Researcher: The target is an archease domain-containing protein from a Candidatus Acetothermia bacterium, possibly just one domain of it: MEEIIIQRDEQNRILGLTGRGMEEGSLATTSTLHFLQATISSMTDYLHVTPDFSVGKELHLVVDRSDSHLNREIDAIMETLVIGLKMLAKEYPGDFVVHEATVSIRV

The starting design is a 78-residue minibinder: SAREEVRERLRRVARNNRGRLSDAQLALAFQIVLDMAEEMGEDVPEEIFVEEMAEYVEGVSEEKLRRIAEHVREQRRQ

How does it sit?

Modeller: Its first helix lies over the target's T50, D52 and V62, and the following loop meets target S66. The second helix crosses the strands carrying target Q7, L15 and H60, while the fourth holds the target's tail, S104 to V107. All the structures and outcomes here are computed, with no experimental check. Each mutant is compared with the parent, meaning the best design so far.

Researcher: Take R20->E + L28->R + I32->L. Binder R20 hydrogen bonds to the backbone of target S66, L28 rests on target Q7 and L15, and I32 on target H60.

Modeller: Predicted affinity decreases sharply. E20 has no lasting contact, and L32 stays on H60. R28 keeps the leucine's partners and hydrogen bonds to target Q7 and the backbone of L17 and L61. Those bonds may not repay the cost of tucking a charge against the strands, but any of the three replacements could be responsible.

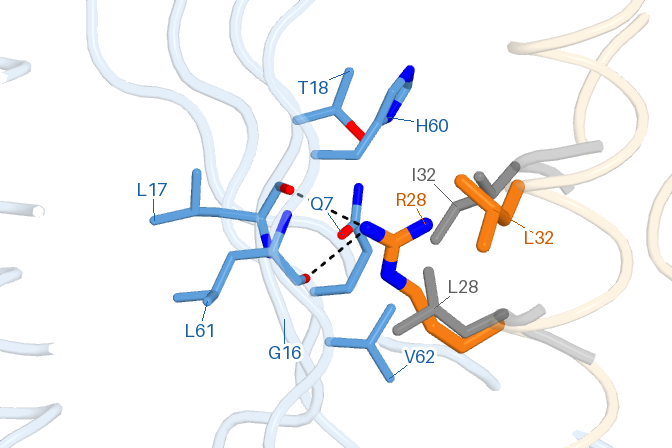
L28->R and I32->L near target Q7, L17, H60 and L61, with old side chains gray, new ones orange and target residues blue. Dashes in these pictures mark polar contacts in a single prediction; the discussion ignores those that don't recur across predictions.

Researcher: What about R9->H? The arginine lies against target D52, forms a salt bridge with it and hydrogen bonds to target S54.

Modeller: This is a much poorer predicted binder. H9 only grazes D52. Histidine is shorter and mostly uncharged, so it probably gives up the arginine's interactions without finding a useful substitute.

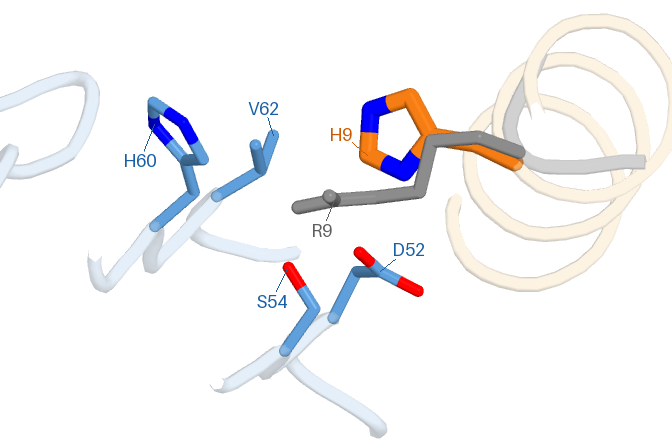
R9->H beside target D52, S54, H60 and V62.

Researcher: And N16->R + R18->V + A27->L? N16 sits on target T50 and R18 on target S66, while A27 just brushes target V103.

Modeller: It ranks far worse. The mutant has no reliable placement on the target, so there are no new contacts to interpret and no way to assign the blame.

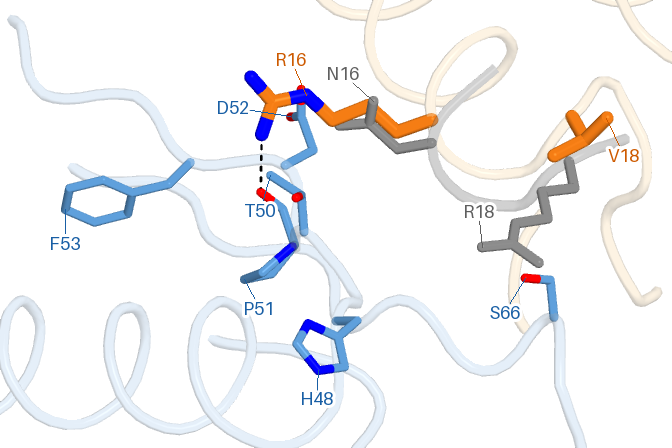
N16->R and R18->V with target T50, P51, D52 and S66.

Researcher: Consider R9->S + L28->N + Q31->I. R9 engages target D52 and S54, L28 covers target Q7 and L15, and Q31 is in faint contact with target V103.

Modeller: The combination is computed to be strongly unfavorable. S9 makes no consistent contact, N28 remains against Q7 and L15, and I31 settles on V103. Losing the arginine's bonds and making position 28 polar are both plausible costs, though this mutant cannot separate them.

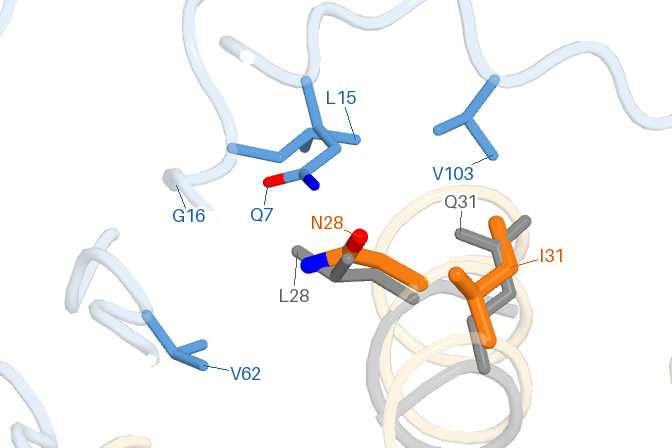
L28->N and Q31->I near target Q7, L15 and V103.

Researcher: How does D23->A + E46->Q + H71->Q fare? D23 and H71 both touch target I105, and H71 hydrogen bonds to the backbone of target S104. E46, in the third helix, has no regular partner.

Modeller: Predicted affinity increases, and this mutant becomes the parent. Q71 lies against target I105 and R106 and hydrogen bonds to the R106 backbone. A23 lightly touches target I105 and V107, and Q46 stays out of the interface. Glutamine may suit the tail's exposed backbone, and removing an acid beside hydrophobic I105 may also help, but neither effect is isolated.

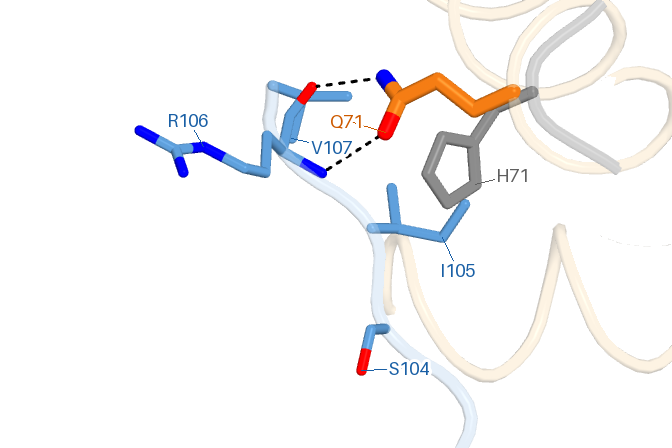
H71->Q beside target S104, I105, R106 and V107.

Researcher: Then Q71->L, replacing the glutamine that meets target I105 and R106 and bonds to the R106 backbone?

Modeller: That ranks far below the parent. L71 keeps only the I105 contact. A leucine side chain cannot hydrogen bond, which suggests this position needs a polar group for the tail's backbone as well as some bulk.

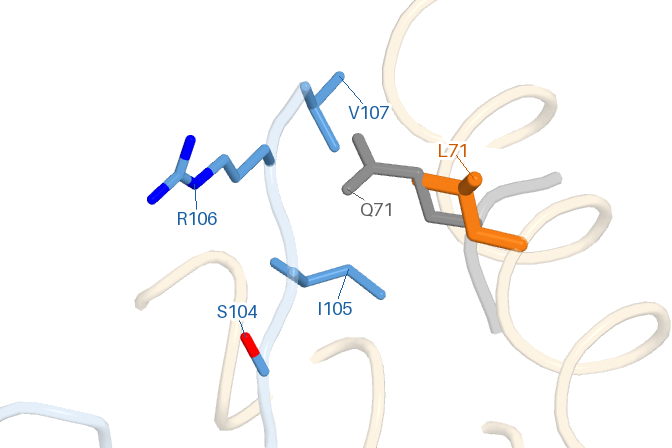
Q71->L next to target S104 through V107.

Researcher: What happens with R9->Y + N16->E + A27->L? R9 bonds to target D52 and S54, N16 touches target T50, and A27 now rests on target I105.

Modeller: The result is a far poorer predicted binder, with no dependable pose. E16 would bring an acid near target D52, and L27 might crowd the tail. A27->L was also in the earlier mutant that lost its placement, but it has never appeared alone, so these remain guesses.

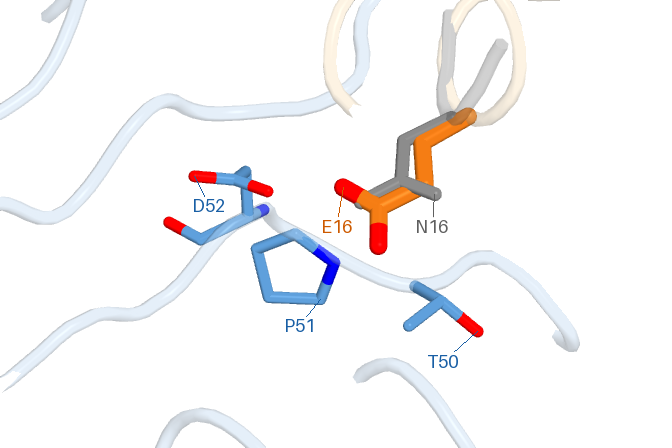
N16->E near target T50, P51 and D52.

Researcher: Take V13->H + R18->Q + Q25->W. V13 lies on target D52 and V62, R18 on target S66, and Q25 skims target L15, V63 and R65.

Modeller: Predicted affinity decreases a great deal. H13 adds a hydrogen bond to D52, and W25 meets V62 and bonds to the V63 backbone. However, Q18 loses S66, binder N16 leaves target T50, and binder N17 loses its bond to the backbone of target R65. The bulkier residues may be displacing the end of the first helix.

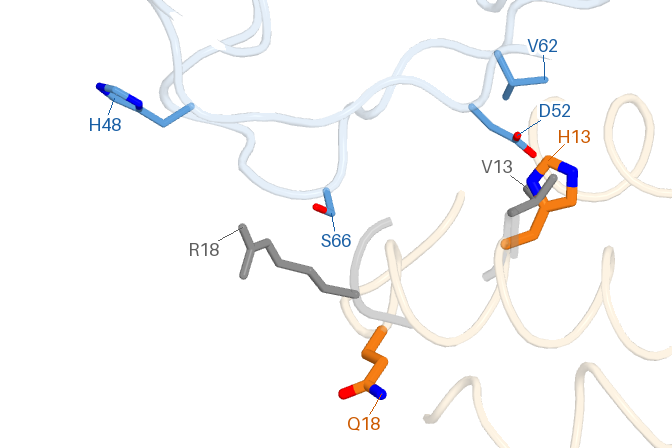
V13->H and R18->Q with target D52, V62 and S66.

Researcher: What about L28->F alone, where the leucine touches target Q7 and L15?

Modeller: It is computed to be favorable and is carried forward. F28 keeps both partners and extends to target G16, L17 and V62. Glycine has no side chain, so G16 probably leaves a hollow that a flat ring fills better than leucine does. Binder A24 also gains contact with target D9 and L15, and binder D35 hydrogen bonds to target H60.

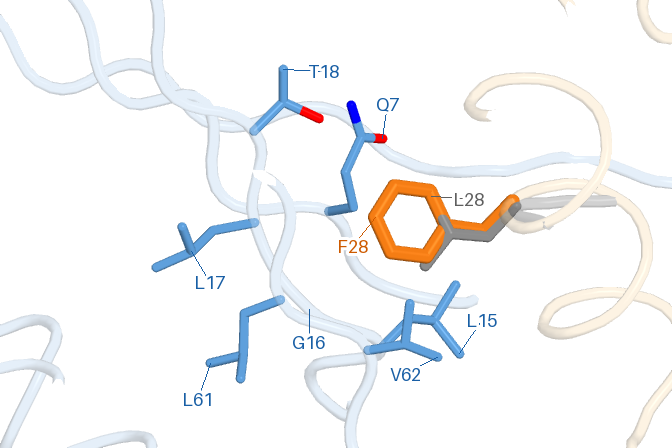
L28->F among target Q7, L15, G16, L17 and V62.

Researcher: And S61->T, at a loop position with no steady contact to the target?

Modeller: The ranking is essentially unchanged, so the parent stays. T61 is likewise clear of the target. A salt bridge appears between binder D35 and target R20, with no evident benefit.

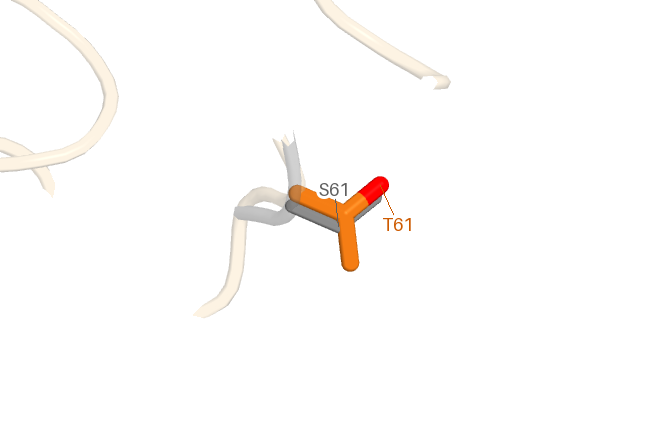
S61->T, with no target residue near enough to draw.

Researcher: How about I32->L by itself? The isoleucine leans on target H60.

Modeller: It ranks worse. L32 still touches H60, but binder D35 loses its hydrogen bond to that histidine and binder A24 leaves target D9. The two side chains differ only in branching, so isoleucine's shape may seat the second helix better.

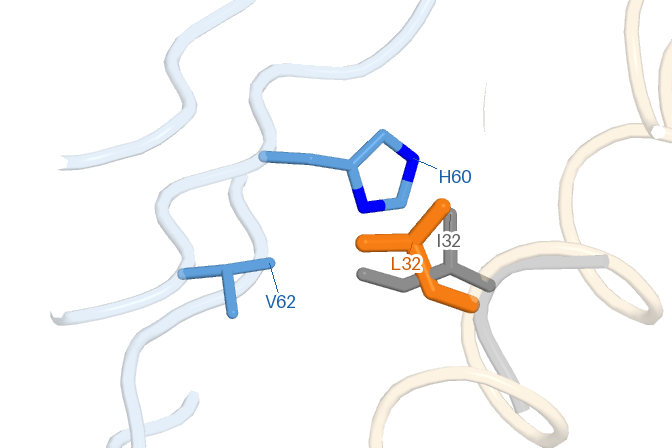
I32->L beside target H60 and V62.

Researcher: Consider F28->Y, in the ring's site between target Q7, L15, G16, L17 and V62.

Modeller: Predicted affinity holds about level, and phenylalanine is retained. Y28 keeps most of the packing and hydrogen bonds to target T18 and the backbone of L17 and L61. The hydroxyl must shed water to make those bonds, which may cancel their benefit.

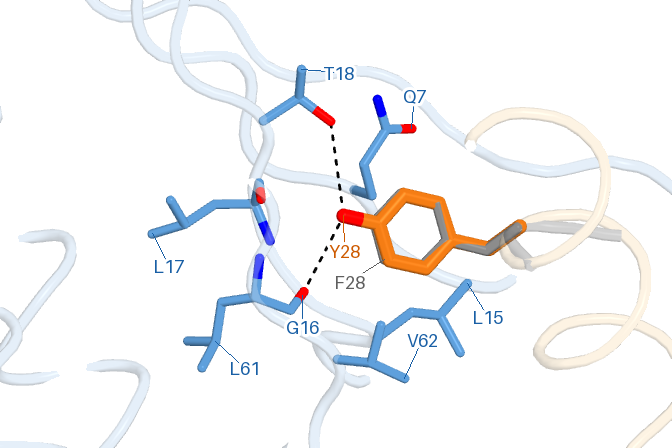
F28->Y with target Q7, L15, L17, T18 and L61.

Researcher: What does R9->F do? The arginine still has its salt bridge to target D52 and its hydrogen bond to target S54.

Modeller: This is a better predicted binder and becomes the parent. F9 lies against different target residues, H60 and V62. Binder F28 gains target T18, although binder D35 leaves H60 and binder A24 leaves target D9. An exposed salt bridge is often worth little, and covering this patch with a hydrophobic ring seems to more than compensate. Histidine and serine made no such contact. The tyrosine mutant carried other replacements, so it says little about aromatic rings here.

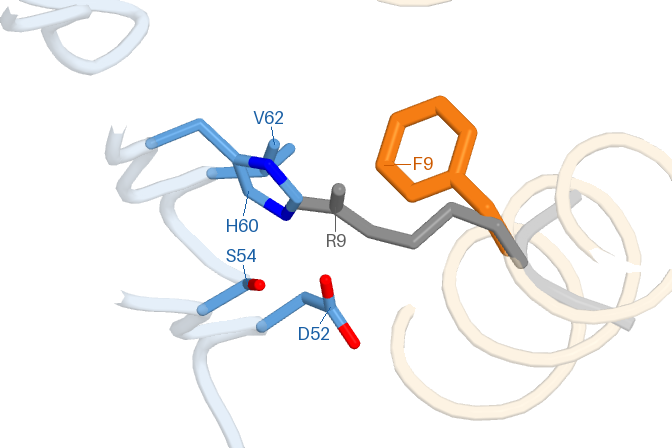
R9->F near target D52, S54, H60 and V62.

Researcher: And E8->D + A23->L + Q31->E? E8 has no steady partner, A23 touches target V107, and Q31 grazes target Q7 and V103.

Modeller: Together they are computed to be about neutral and are not kept. L23 stays on V107, which binder R67 also meets, while D8 and E31 have no lasting contact. These positions appear peripheral, though opposing effects could be cancelling.

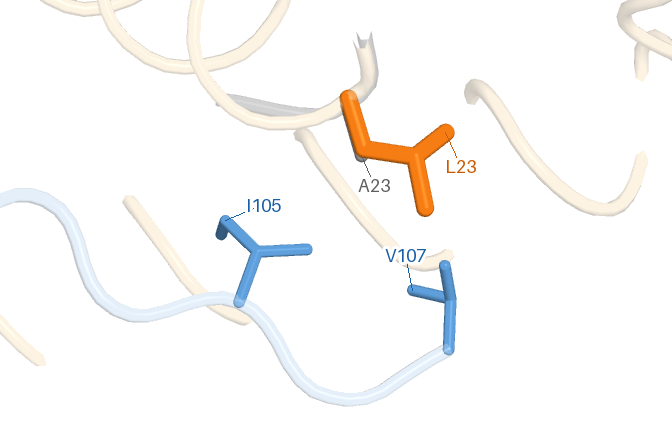
A23->L beside target I105 and V107.

Researcher: How does N17->F fare? The asparagine hydrogen bonds to the backbone of target R65.

Modeller: It ranks alongside the parent, which stays. F17 gives up that bond and spreads over target V62, V63 and D64. Among other shifts, binder V13 leaves V62 and binder N16 loses a bond to the backbone of target T50. This looks like an even exchange of contacts.

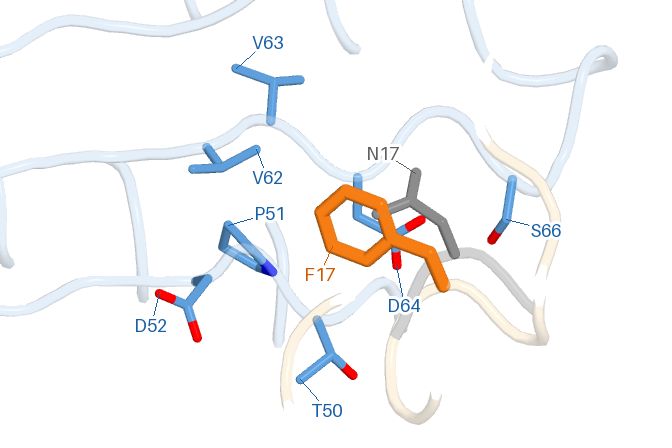
N17->F with target T50, V62, V63 and D64.

Researcher: What about F28->D? The ring now contacts target Q7, L15, G16, L17, T18 and V62.

Modeller: Predicted affinity decreases steeply, and no trustworthy pose emerges. Aspartate would probably leave the hollow unfilled while placing a charge against a largely nonpolar surface.

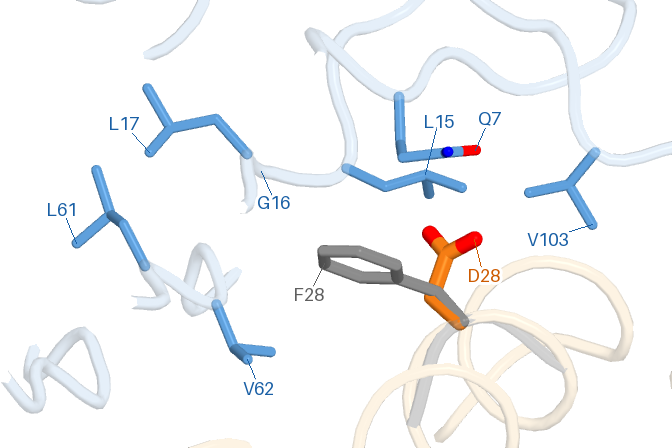
F28->D overlaid on the parent's pose, near target Q7, L15, G16, L17 and V62.

Researcher: Which design is best overall?

Modeller: The one carrying R9->F + D23->A + L28->F + E46->Q + H71->Q. It ranks far better than the start, and its interface is predicted with confidence: SAREEVREFLRRVARNNRGRLSAAQLAFAFQIVLDMAEEMGEDVPQEIFVEEMAEYVEGVSEEKLRRIAEQVREQRRQ

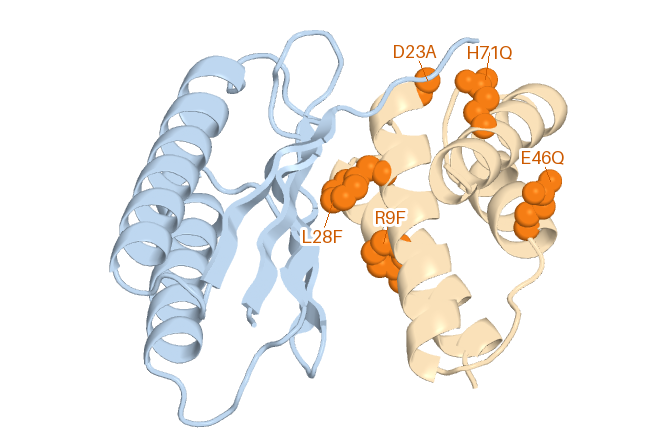
The final complex, with the target pale blue, the binder pale orange and side chains that differ from the start as orange spheres.

Researcher: So what does this target want from a binder?

Modeller: The predictions favor aromatic cover for its strands. That means phenylalanine or tyrosine at binder position 28, over target L15, G16 and V62, and phenylalanine at 9, against target H60 and V62. Beside them, isoleucine at 32 is preferred to leucine. At the target's tail they favor a hydrogen-bonding side chain at 71, with glutamine reaching the R106 backbone, while binder A23, A27 and I68 pack around target I105 and V107.

They disfavor aspartate at 28, histidine at 9 and leucine at 71. Mutants that altered binder N16 or R18, or enlarged A27, also did badly, though always with other replacements present. Added hydrogen bonds alone bring no assured gain in predicted affinity: the clearest single improvements come from hydrophobic rings that fit the strand surface.